# Nanobody substitutions against ribonuclease P protein component 1

The target was ribonuclease P protein component 1 from a Euryarchaeota archaeon.

Target sequence: MSDIINLPWLSHEISITDSSDPGLIGISGKVINETRRTIEVRTRSSEIIIPKDIVTFTINSEREIVGSSVTQRPEDRIGRRYH

Starting nanobody, numbered sequentially: QVQLQESGGGLVAAGGSLRLSCAASGNISNILFEGWYRQAPGKERELVASITFGGRTNYADSVKGRFTISRDNAKNTVYLAMASLKPEDTAVYYCAAVLFSGRAYIVNDVDQIDYWGQGTQVTVSS

The two are predicted to dock like this:
């Protein structure tokens, strides 16, 4: 029942696996902040603010997360159970 | 339509302090990112400090430890506290803003700035 979608993402590795912006596909780095609608990522060369609703991604190479399904504040996502 | 108005510039002796303010007005509900840039005569505009809506800050190496950016959301105002000022800090300082538009943004990329203020002069005398 423990699911990456309900766990904190801060400081963990994110990888973009699909996006409406093809330049984002394959981007990876550390999550350095999260808001309701964005994830901030530190890559090797820059810090990028990525809208959740344009990407599909993984955290720590776990299952893919559709970003449009997680457009809530982290405190509202973490610890919730989905049935 | 966002308007940015800088204030707080002036002449100060080396080692002194100033606090710049940038008041935002207009359609400000979608501001994602704000920052301070500076431009000395004959030089390109360069990042000084930035702050995202989420509160993450970034600083140019030349100002780390001396300058502090902060935001007062109730006043829609971003501040740049400048301490230990040096003659090489002399420049026109510009407030900048990026709006949320559903695209990724590279933090501190000057080419992605949506709005600029008119600038405020800071002059540090030796």

All structures and outcomes here were computed; no nanobody was made or assayed.

## Leucine 32 to tyrosine, threonine 52 to lysine

Both original residues lay against target Ile49, and Thr52 hydrogen-bonded to target Glu40. The mutant scored below the starting design, which remained the baseline. It could not be placed reliably, so contacts offered no explanation.

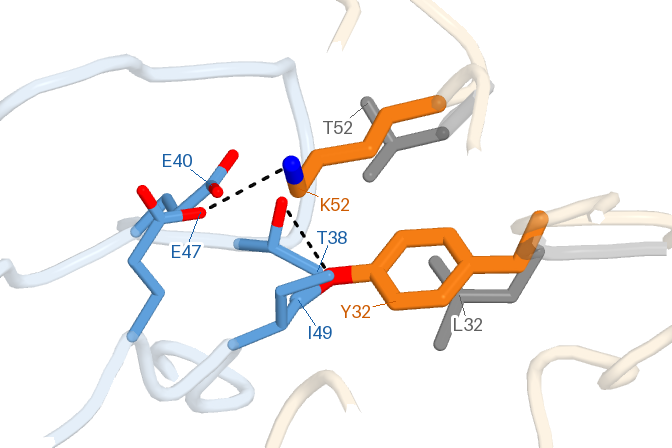
Threonine 52 to lysine and leucine 32 to tyrosine near target Glu40 and Ile49, with old side chains gray, new ones orange and target residues blue. In every panel, a dashed line is a polar contact in that particular model; the discussion ignores those that don't recur across predictions.

## Phenylalanine 53 to valine, phenylalanine 100 to glutamate

Phe53 had no consistent partner, while Phe100 rested on target Arg37, Thr38 and Pro51. Predicted binding improved, and both substitutions were kept. Glu100 formed a salt bridge with Arg37, Val53 grazed the target, and the binder's Gly54 backbone gained a hydrogen bond to target Glu40. Either charge pairing or a better-seated CDR2 could have helped.

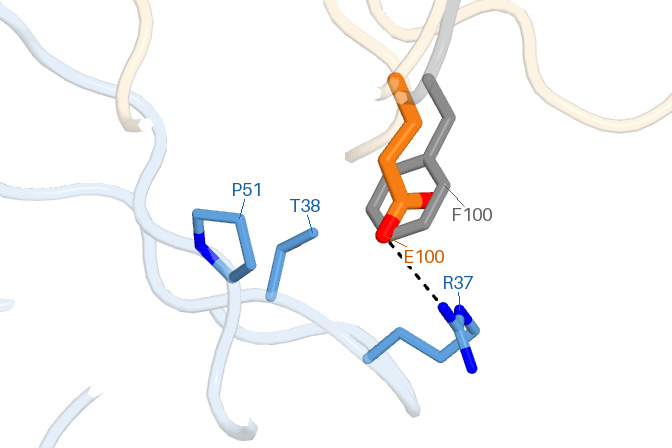
Phenylalanine 100 to glutamate beside target Arg37, Thr38 and Pro51.

## Glutamate 100 to isoleucine, alanine 104 to glycine

Glu100 paired with target Arg37, and Ala104 touched target Leu24 and Ile50. This mutant was computed to be favorable and became the baseline. Ile100 packed against Arg37 and Pro51, and the Gly104 backbone hydrogen-bonded to target Asp21. Binder Asn30 gained a hydrogen bond to Arg37, and binder Leu32 settled against Ile49. Nonpolar packing may have outweighed the salt bridge, or losing a methyl may have let CDR3 approach Asp21.

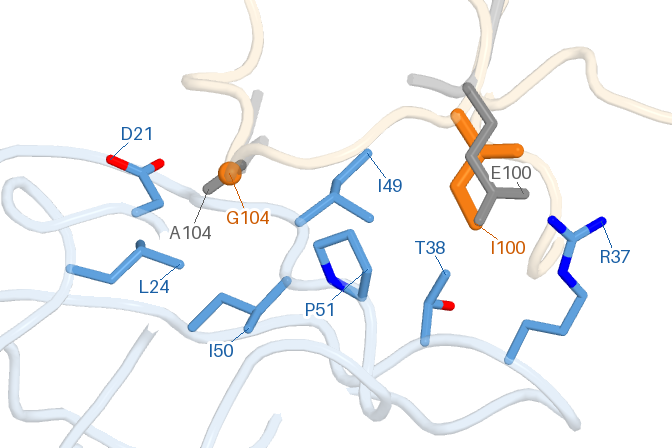
Alanine 104 to glycine and glutamate 100 to isoleucine among target Asp21, Leu24, Arg37 and Pro51.

## Serine 29 to glutamate, asparagine 58 to lysine

Ser29 skimmed target Arg37, and Asn58 skimmed target Glu47. Predicted binding was essentially unchanged, so the baseline stood. Glu29 stayed peripheral, while Lys58 formed a salt bridge with Glu47. Binder Arg56 came near target Arg42, and repulsion may have offset any gain.

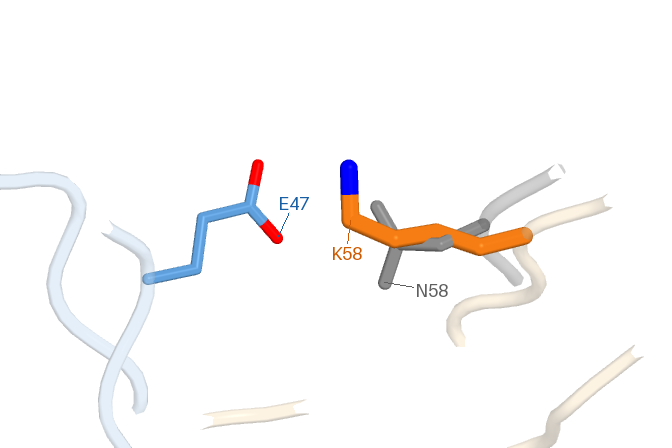
Asparagine 58 to lysine beside target Glu47.

## Asparagine 58 to arginine, glycine 104 to serine

Asn58 scarcely reached target Glu47, and the Gly104 backbone bonded to target Asp21. The mutant scored far below the baseline and was dropped. Arg58 made salt bridges with target Glu40 and Glu47, but Ser104 traded the Asp21 bond for Leu24 and Ile50, alanine's former partners. That trade was a plausible cause, though Arg58 could have contributed.

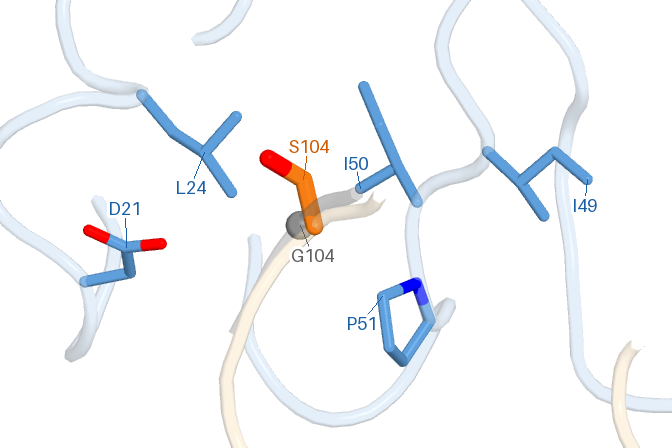
Glycine 104 to serine near target Asp21, Leu24 and Ile50.

## Tyrosine 105 to isoleucine, valine 107 to arginine

Tyr105 and Val107 paired backbone to backbone with target Ile49 and Glu47, respectively, and the valine side chain touched both. Predicted binding was reduced, and neither substitution was kept. The backbone bonds survived, and Arg107 added a salt bridge to Glu47 but left Ile49. Nonpolar cover of this strand may have mattered more than charge.

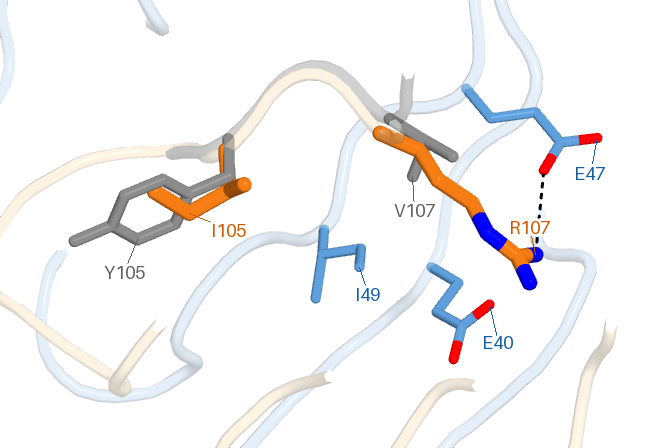
Valine 107 to arginine and tyrosine 105 to isoleucine near target Glu47 and Ile49.

## Glycine 54 to leucine, glycine 104 to aspartate

These glycines made backbone hydrogen bonds to target Asn33 and Asp21, respectively. The pair was computed to be strongly unfavorable and was discarded. No dependable structure emerged, so crowding, or repulsion from Asp21, remained conjecture.

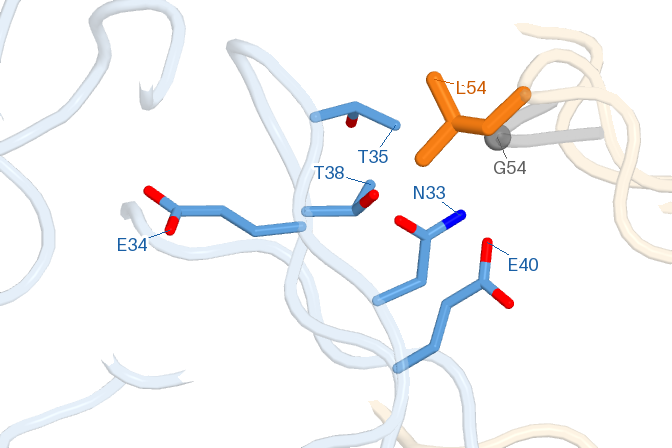
Glycine 54 to leucine, overlaid on the earlier pose, near target Asn33, Thr35 and Glu40.

## Leucine 32 to isoleucine

Binder Leu32 leaned on target Ile49. The mutant was expected to be a stronger binder and became the baseline. Isoleucine kept the same partner, while binder Arg56 lost its salt bridge to target Glu40. The contacts did not explain the gain; branching nearer the backbone may simply have fitted better.

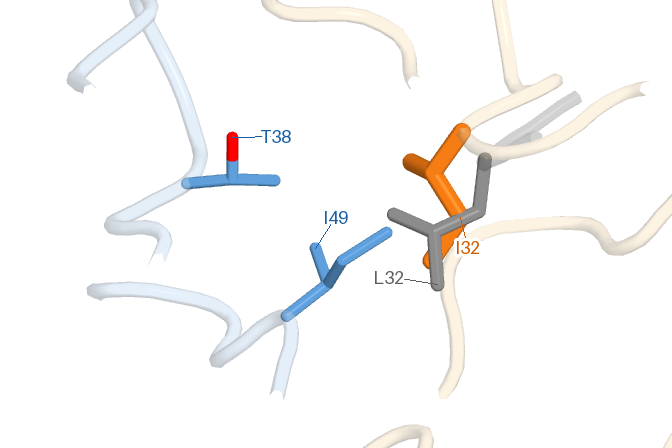
Leucine 32 to isoleucine beside target Thr38 and Ile49.

## Glycine 54 to alanine, glycine 104 to serine

The Gly54 backbone bonded to target Asn33 and Glu40, and that of Gly104 to target Asp21. This mutant scored below the baseline, so both glycines stayed. Ala54 touched Asn33 but bonded only to Glu40. Ser104 met target Leu24 and Ile50 while keeping its Asp21 bond, so loss of that bond could not explain this result. Added bulk at either site might have.

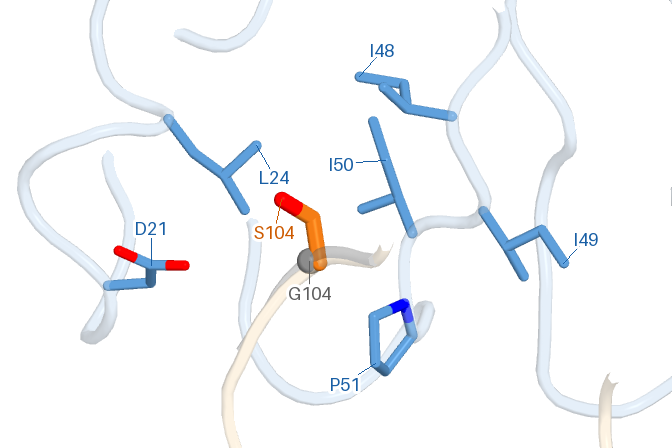
Glycine 104 to serine among target Asp21, Leu24 and Ile50.

## Threonine 52 to lysine, isoleucine 100 to glutamate

Thr52 contacted target Glu40 and Ile49, and Ile100 covered target Arg37 and Pro51. Predicted binding was greatly reduced, and the baseline held. Lys52 formed salt bridges with target Glu40 and Glu47; Glu100 formed one with Arg37 but approached the negative target Asp53. Binder Asn30, Ile32 and Gly54 lost their links to Arg37, Ile49 and Asn33, suggesting that the new charges disturbed the surrounding fit.

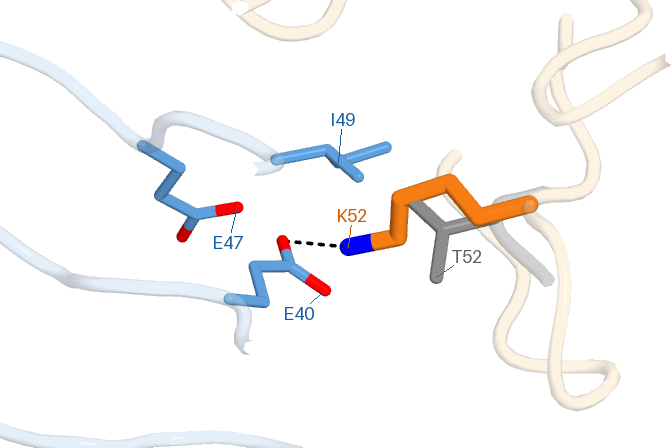
Threonine 52 to lysine near target Glu40, Glu47 and Ile49.

## Arginine 103 to glutamate, glycine 104 to lysine

Both original residues engaged target Asp21, by packing and a backbone bond respectively. Expected to be a much weaker binder, the mutant was set aside. Its placement was uncertain, but an acid near Asp21 or a long side chain replacing glycine could have been responsible.

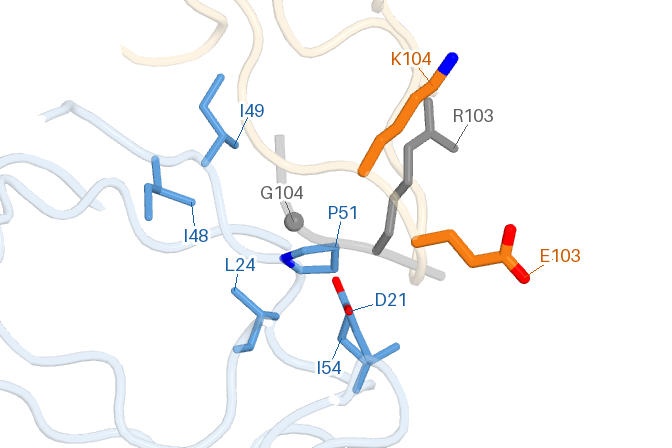
Glycine 104 to lysine and arginine 103 to glutamate, overlaid on the earlier pose, near target Asp21 and Leu24.

## Glycine 54 to proline

Gly54 hydrogen-bonded to target Asn33 and Glu40. The substitution was computed to be unfavorable and was not kept. Pro54 touched target Asn33 and Thr35 but made neither bond, and binder Thr52 slipped off target Ile49. Proline's rigid ring and missing amide hydrogen probably suited this close backbone approach poorly.

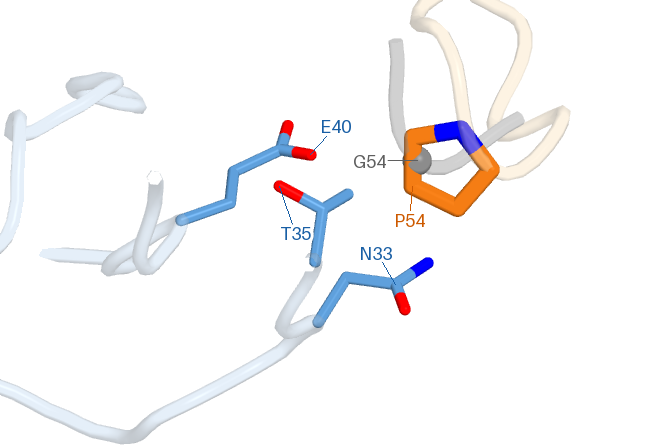
Glycine 54 to proline beside target Asn33, Thr35 and Glu40.

## Phenylalanine 33 to tyrosine, glycine 102 to aspartate

Binder Phe33 brushed target Ile49, and Gly102 brushed target Ser20, Asp21 and Ile54. The mutant scored above the baseline and replaced it. Both new residues remained just as marginal, leaving the gain unexplained.

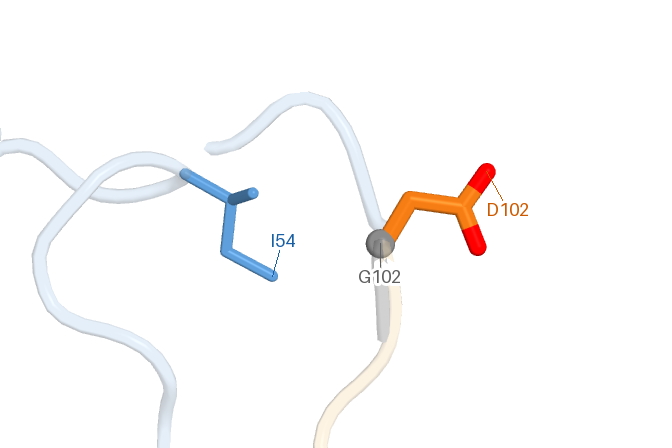
Glycine 102 to aspartate near target Ile54.

## Isoleucine 100 to alanine

Ile100 sat against target Arg37 and Pro51. Predicted binding was reduced, so isoleucine stayed. Ala100 made no lasting contact, and binder Ser29 lost a backbone hydrogen bond to Arg37. A methyl group was apparently too short to reach this patch.

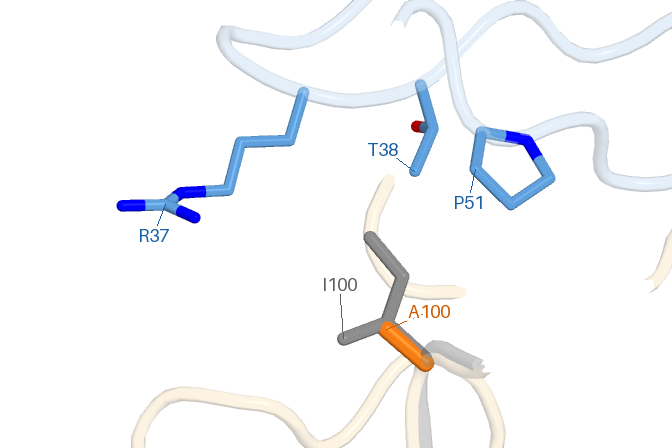
Isoleucine 100 to alanine near target Arg37, Thr38 and Pro51.

## Threonine 52 to asparagine, aspartate 102 to lysine

Thr52 bonded to target Glu40 and touched Ile49, while Asp102 skirted target Ser20, Asp21 and Ile54. The mutant scored about level with the baseline and was not adopted. Asn52 kept both interactions, and Lys102 stayed peripheral. Glu40 gained a salt bridge from binder Arg56 but lost its bond to binder Gly54, perhaps an even exchange.

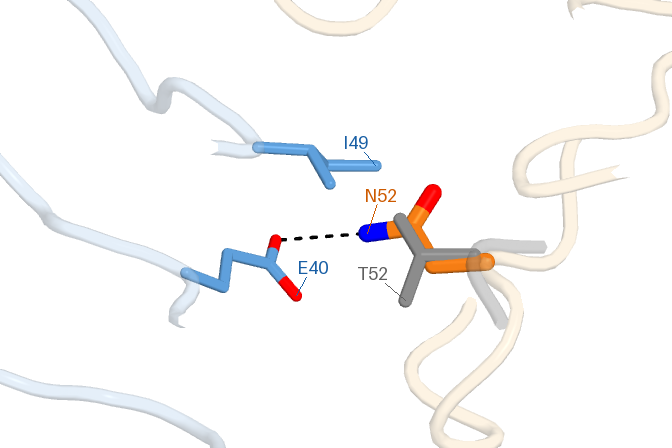
Threonine 52 to asparagine beside target Glu40 and Ile49.

## Asparagine 30 to leucine, aspartate 102 to asparagine

Asn30 hydrogen-bonded to target Arg37, and Asp102 lay at the interface's edge. The pair was computed to be roughly neutral, leaving the baseline in place. Leu30 only grazed Arg37 and Asn102 remained marginal, suggesting that neither the hydrogen bond nor the charge was essential.

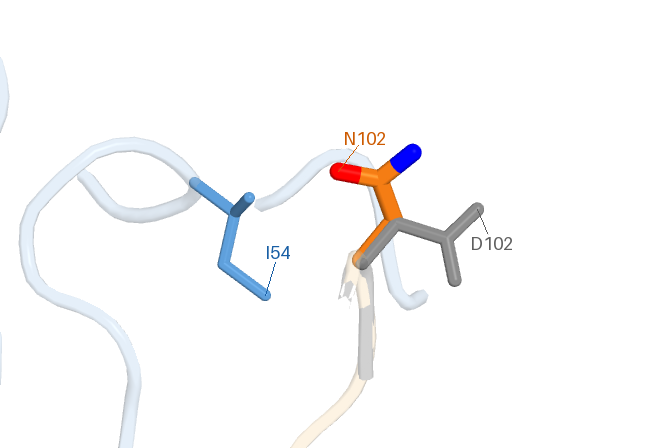
Aspartate 102 to asparagine near target Ile54.

## The resulting design

The best design carried Ile32, Tyr33, Val53, Ile100, Asp102 and Gly104. It scored far above the starting nanobody, with a confidently modelled interface.

Final sequence: QVQLQESGGGLVAAGGSLRLSCAASGNISNIIYEGWYRQAPGKERELVASITVGGRTNYADSVKGRFTISRDNAKNTVYLAMASLKPEDTAVYYCAAVLISDRGYIVNDVDQIDYWGQGTQVTVSS

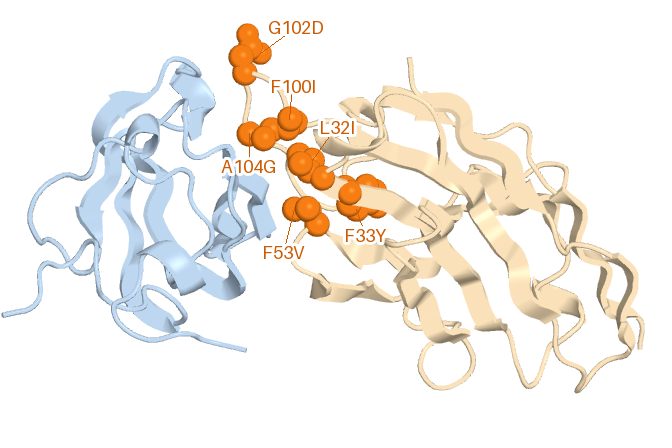
The final complex, with the target pale blue, the binder pale orange and side chains differing from the start as orange spheres.

## What the predictions favored

The predictions favored backbone hydrogen bonds supported by nonpolar packing. Binder Tyr105 and Val107 paired with the target strand bearing Glu47 and Ile49, while binder Ile32 and Val107 covered Ile49 with branched side chains. Position 100 did best with isoleucine, large enough to reach target Arg37 and Pro51. Position 52 suited a small, neutral hydrogen-bond donor facing target Glu40.

Glycine was preferred at binder positions 54 and 104, where the backbone met target Asn33, Glu40 and Asp21; every mutant replacing either glycine fared worse, though only proline at 54 was tried alone. Binder positions 29, 30 and 102 appeared tolerant. The models argued against enlarging those glycines, shortening Ile100, or adding salt bridges at the expense of existing packing and backbone bonds.